Designing a helical minibinder against a Lipomyces cytidine deaminase-like protein

The site on this cytidine deaminase-like protein from Lipomyces posed a problem of mixed chemistry. It combined a helical surface with loops in which nonpolar side chains lay among charges and exposed backbone groups, so a binder had to cover the greasy parts without leaving polar atoms unpaired. All structures here were computed, and every effect on binding should be read as a prediction from those models, not a measurement.

Target sequence: MNDDQGLAIAYEEALKSYEEGGIPIGAVLISKDGVVLGRGHNERIQKNNPILHAETSALINAGNVPASVYKTATMYSTLASCFMCSGACILYGINRVVMGENKTVQGGEELLVSKGIELINMESEKCFQLMAKFISEKPHEWHQAHPEEFQVDE

Starting binder, 73 residues: MTREEMLREAIRLLKRIQRRPSDEDARRFLGIVDSLQRENERVLRESSDENARITAKVQLYKAGRALEAYAAQ

Here is the predicted structure of the unmutated complex.
């Protein structure tokens, strides 16, 4: 499993979310051996739940995973991971994170790097354009999900 | 400076102003937002490329949100 293939799975989840009327962010956790441990998409809108992000959904669907498996796994996400999802990766020792893009928003990139996590930005135009399409159609839902975008972080 | 770079710089300046007000930063912020708005309005007037038009709509939306946050200071 290479990173293009991992991101493609995350993108499939982003498309599923879009088709459901949700925020089109997808994620997948893949072992070093190329096994899909869990995949999911943002379900904030679908489930009325602000912490069901793509990465958290992928972790939920993976279930309990041994620490040794997390340590060598890769988290793929179509959009930069926020501080919550970055914190989840740090907590469970997921040492490799691959994002589709961070043009839409930036997230916990500095936090992840400060913890020694390998961070790769694929600069995927497909991931960016799907997010742009959603925001153009549902700007209010985007704003409610990202109230901090135009406010200073502490 | 591309429109993407303008938006990133505008948001960076907005957050810097929120931490510490500065007349110089405010002038730069307002100037960049104005340029960003004009460029994206031009795209909507002149382009038939659907992705370019969608991106322009999103950037105009975000420019408006940035101005609201600035005004709330």

At the start, binder helix 1 touched two target loops, N102 to Q106 and E148 to V152. Binder helix 3 lay along the target's helical residues from F128 to H143 and also reached both loops.

With L14A introduced, the predicted affinity fell. Binder L14 had rested against target F150, whereas alanine made no steady contact. Binder Q18 also lost its hydrogen bonds to the backbone of target F150 and V152, although binder K15 gained one to the E149 backbone. The leucine probably helped seat this loop.

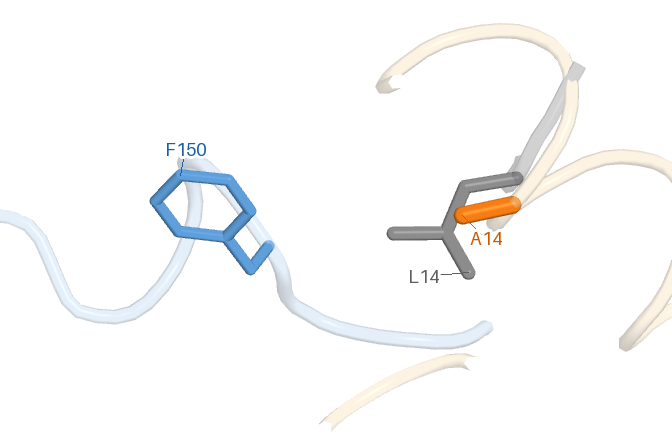
L14A beside target F150, with the old side chain gray, the new one orange and target residues blue. Dashes in these pictures mark polar contacts in a single prediction; a bond that most other predictions lack is treated as absent in the text.

With R65F in place, modelled binding was stronger than for the starting design. The arginine had hydrogen-bonded to target H143 and packed against H143 and F150. Phenylalanine kept that packing and added P139 and H140, suggesting that a flat, nonpolar ring suited this cluster of rings. The gain came despite binder R8 and Y61 losing hydrogen bonds to the target backbone, and F65 was carried forward.

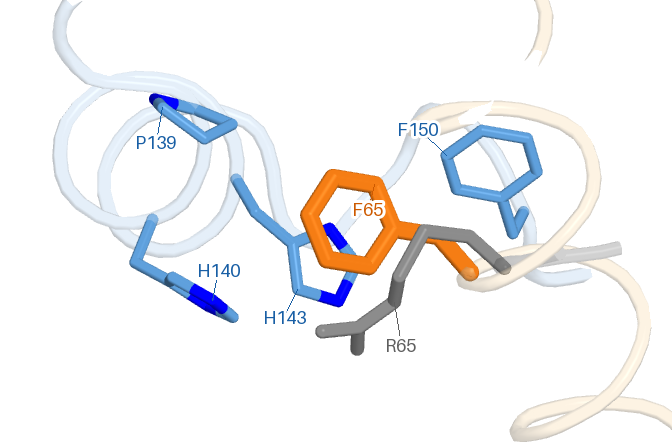
R65F with target P139, H140, H143 and F150.

Against the best design so far, the variant with K15R and F65Y lost heavily on predicted affinity. Binder K15 had lain along target F150, Q151 and V152; arginine instead hydrogen-bonded to the backbone of E148, E149 and Q151. Tyrosine hydrogen-bonded to target H140 but no longer packed on it or on P139. Both substitutions traded packing for polar contacts, and their effects could not be separated.

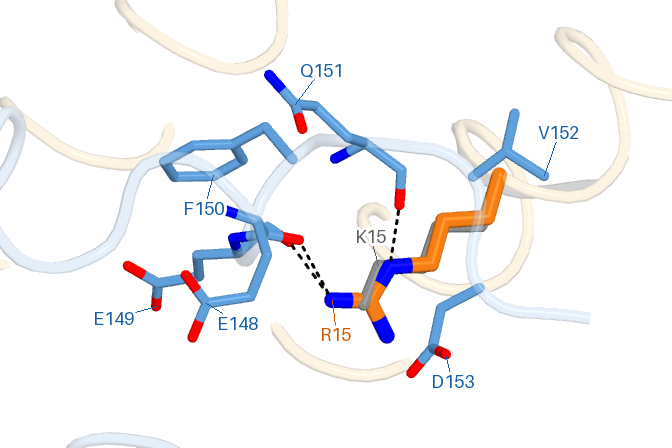
K15R with target residues E148 to D153.

K15N lowered the computed affinity sharply. The short asparagine only grazed target Q151 and V152, while binder L14 left F150 and Q18 lost both backbone bonds. Lysine's long hydrocarbon stem appeared to support the loop.

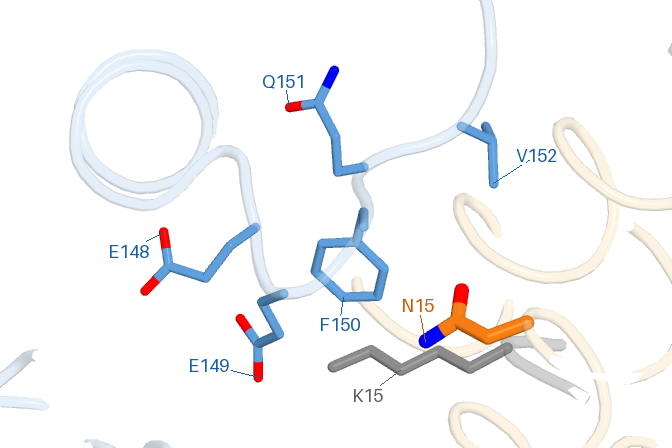
K15N with target residues E148 to V152.

With A69R in place, predicted binding was much weaker. Like the alanine, arginine scarcely touched target F150, yet the contact of binder L14 with F150 and both Q18 backbone bonds disappeared. The larger side chain may have disturbed the loop indirectly.

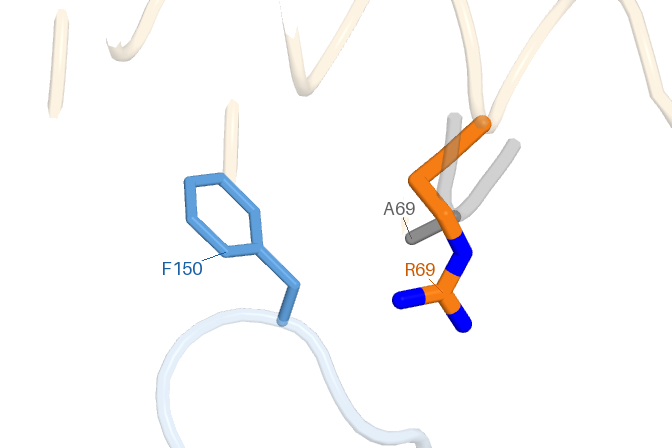
A69R near target F150.

The design combining L14E and N51Q lost by a wide margin on predicted affinity. Binder L14 and N51 had packed on target F150 and Q129, respectively, but the variant could not be placed reliably on the target. A carboxylate beside F150 was a plausible cause, though neither substitution was tested alone.

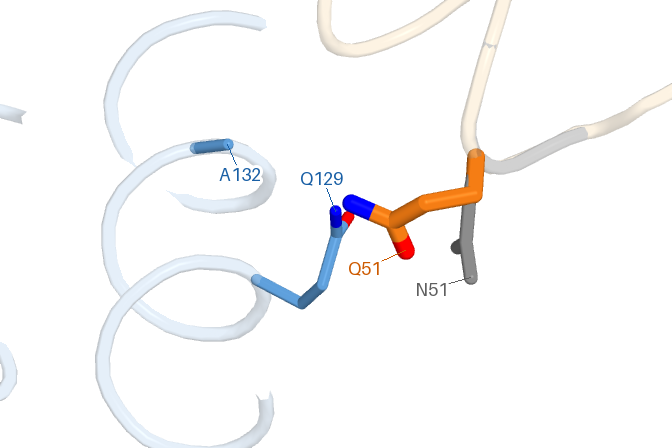
N51Q near target Q129 and A132, with the variant laid onto the earlier design's pose.

With K15S and A66V introduced, the expected affinity dropped steeply. Serine gave up the lysine's packing and only brushed target D153, while valine still touched F150, as alanine had. The loop contacts of binder L14 and the Q18 backbone bonds were lost as with K15N, pointing toward the shortened residue 15 without clearing the valine.

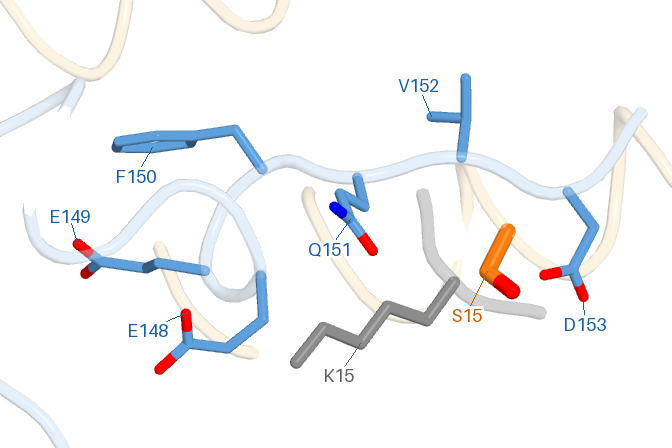
K15S with target residues E148 to D153.

With F65R and A66L in place, modelled binding was far weaker. The restored arginine regained its bond to target H143 but surrendered P139 and H140. Leucine still met target F150, yet binder L14 and Q18 lost contacts with that residue, and binder K62 stopped packing on E149. Crowding at F150 may have compounded the loss of the ring.

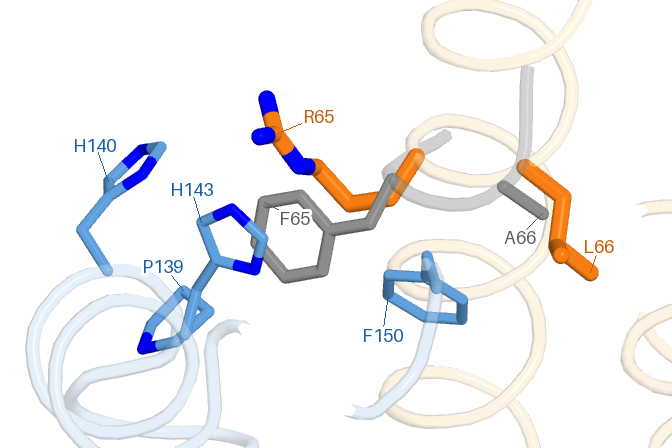
F65R and A66L with target P139, H140, H143 and F150.

Against the best design so far, the E4V and N51Q variant lost on predicted affinity. Valine packed on target K103, as glutamate had, and glutamine added a hydrogen bond to target Q129. Binder R8 also regained contacts with N102 and Q106. These gains left the decline unexplained.

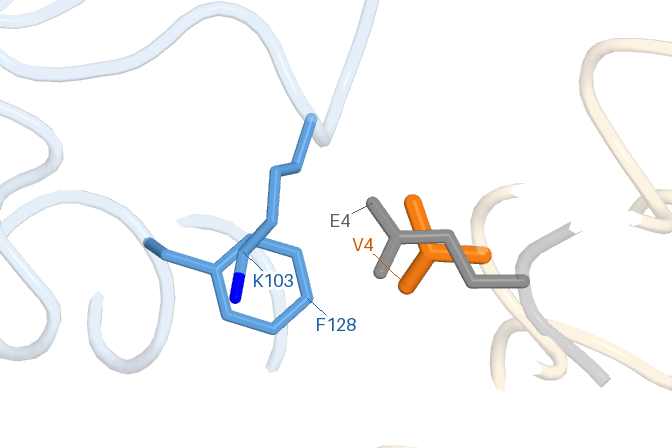
E4V with target K103 and F128.

With E4T introduced, the computed affinity held about steady. Threonine made only slight contact with target K103, while binder R8 recovered its bond to the N102 backbone. The glutamate therefore seemed dispensable, but the substitution was not kept.

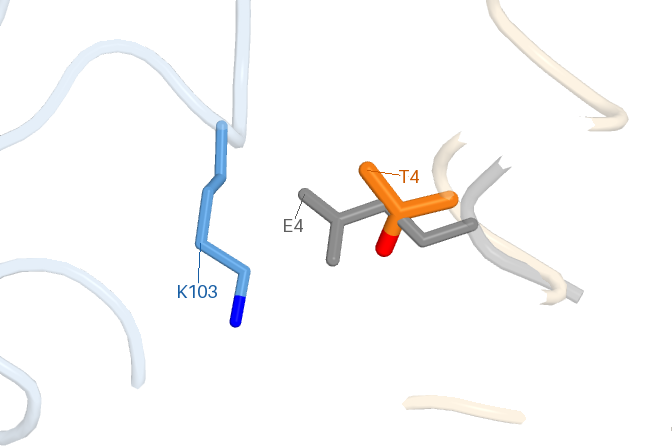
E4T beside target K103.

K15V made predicted binding much weaker. Valine retained only V152 of the lysine's three target partners, and binder L14 again left F150 as Q18 lost its backbone bonds. Nonpolar character without length was apparently insufficient.

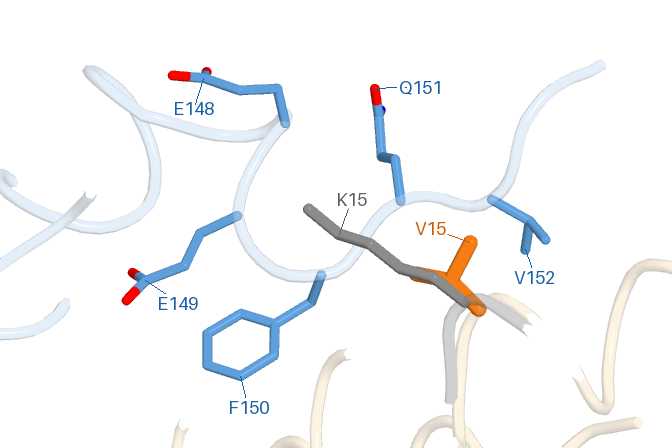
K15V with target residues E148 to V152.

The V58I variant lost heavily on predicted affinity. Binder V58 had nestled against target A132, I135 and S136, and with isoleucine no dependable binding pose emerged. The fit was perhaps too tight for one more carbon.

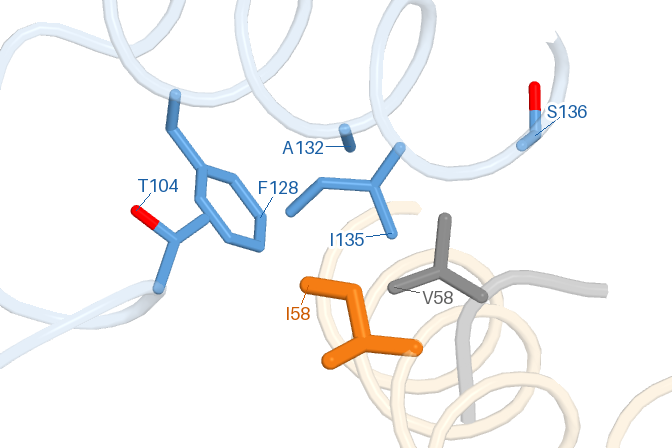
V58I with target T104, F128, A132, I135 and S136.

With Y61Q introduced, the modelled affinity fell sharply. The tyrosine had covered target S136 and P139. Glutamine still touched P139 and hydrogen-bonded to the S136 backbone, but binder K62 ceased packing on E149. The new bond was probably poor compensation for a broad aromatic face.

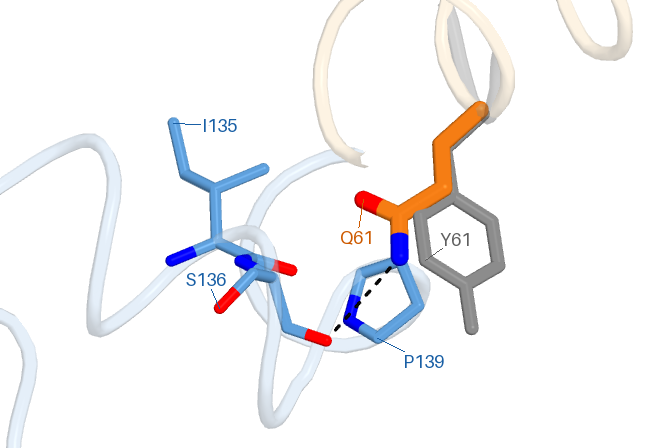
Y61Q with target I135, S136 and P139.

With E4S and R19H in place, predicted binding was far weaker. Serine hardly reached target K103, and histidine lost the arginine's contact with V152. Binder L14, K15 and Q18 each shed a loop contact too. Since the small T4 had been tolerated, R19H was the likelier cause, though it was not isolated.

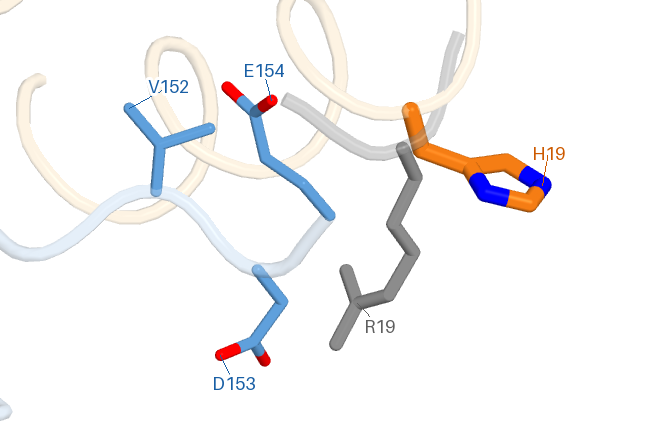
R19H with target V152, D153 and E154.

Against the best design so far, F65L lost badly on computed affinity. Leucine kept target H143 and F150 but missed P139 and H140, and new contacts from binder R8, T55 and Y61 did not make up for it. Like arginine and tyrosine, it failed to pack on all four residues, suggesting that the phenyl ring's particular fit mattered.

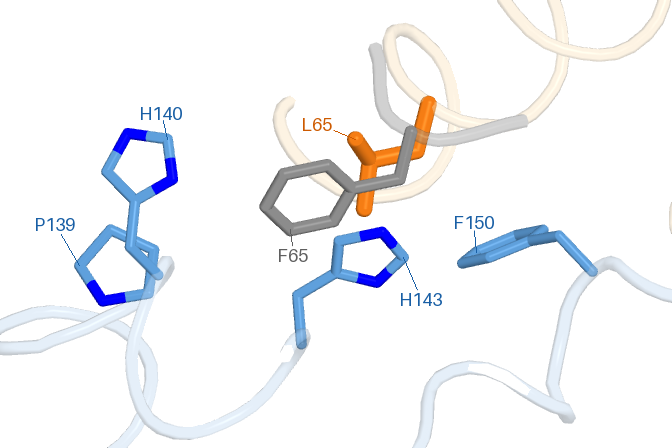
F65L with target P139, H140, H143 and F150.

With E4Q and I32T introduced, the predicted affinity rose. Glutamine replaced packing on target K103 with a hydrogen bond to its backbone, which an amide can donate and a carboxylate cannot. Binder R8 regained its N102 bond, though that had also happened without benefit in other designs. Binder residue 32, on helix 2, had no steady target contact before or after, but an indirect contribution could not be excluded. Both substitutions were carried forward.

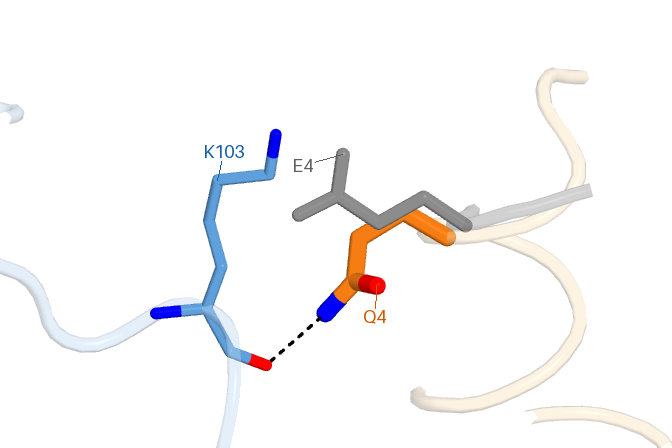
E4Q beside target K103.

With I11H in place, modelled binding was much weaker than for the best design so far. Isoleucine had packed on target F150; histidine kept that contact and also engaged E149, including its backbone. However, binder K15 lost its bond to the E148 backbone and its packing on F150 and Q151. The polar ring may have displaced the loop from the lysine.

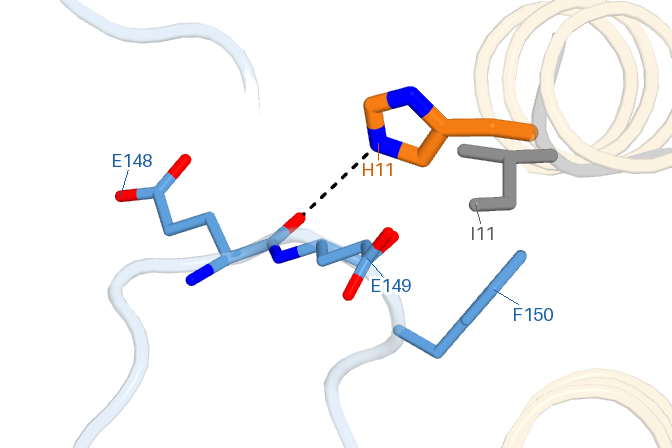
I11H with target E148, E149 and F150.

The variant with L14M and Y61R lost heavily on predicted affinity. It replaced the binder's leucine against target F150 and its tyrosine over S136 and P139 with more flexible side chains, and yielded no trustworthy pose. Both positions had already been sensitive to substitution, so either could have been responsible.

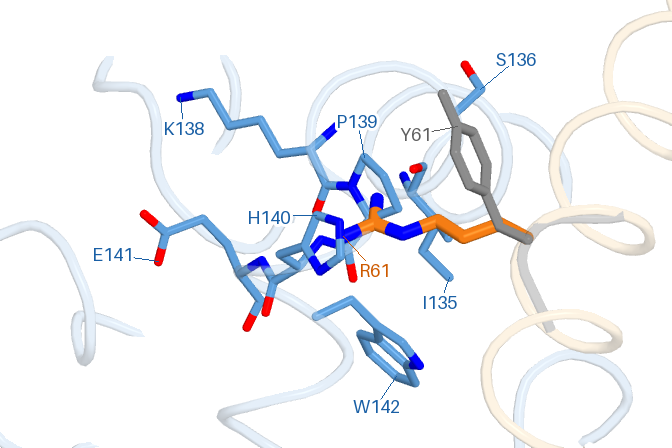
Y61R near target I135, S136 and K138 to W142, with the variant laid onto the earlier design's pose.

The best design overall carried E4Q, I32T and R65F. It was predicted to bind far better than the start, with a confidently modelled interface.

Final binder: MTRQEMLREAIRLLKRIQRRPSDEDARRFLGTVDSLQRENERVLRESSDENARITAKVQLYKAGFALEAYAAQ

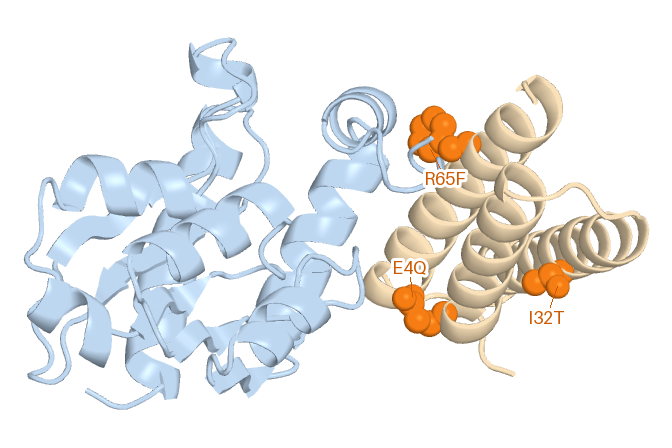
The final complex, with the target pale blue, the binder pale orange and side chains that differ from the start as orange spheres.

The predictions favored a binder that surrounded target F150 with nonpolar I11, L14, F65 and a small A66. They favored supporting the same loop with long side chains at binder K15 and R19, backbone hydrogen bonds from Q18, and a salt bridge from K62 to target E149, although Q18 and K62 were never varied. Along the target's helices, the preferred binder residues were a compact valine at 58, an aromatic tyrosine at 61 and phenylalanine at 65, spanning P139, H140, H143 and F150. Binder position 4 was more forgiving, with glutamine favored in company with T32. The models argued against shortening residue 15, adding bulk at 58 or 69, and giving up close packing for extra hydrogen bonds.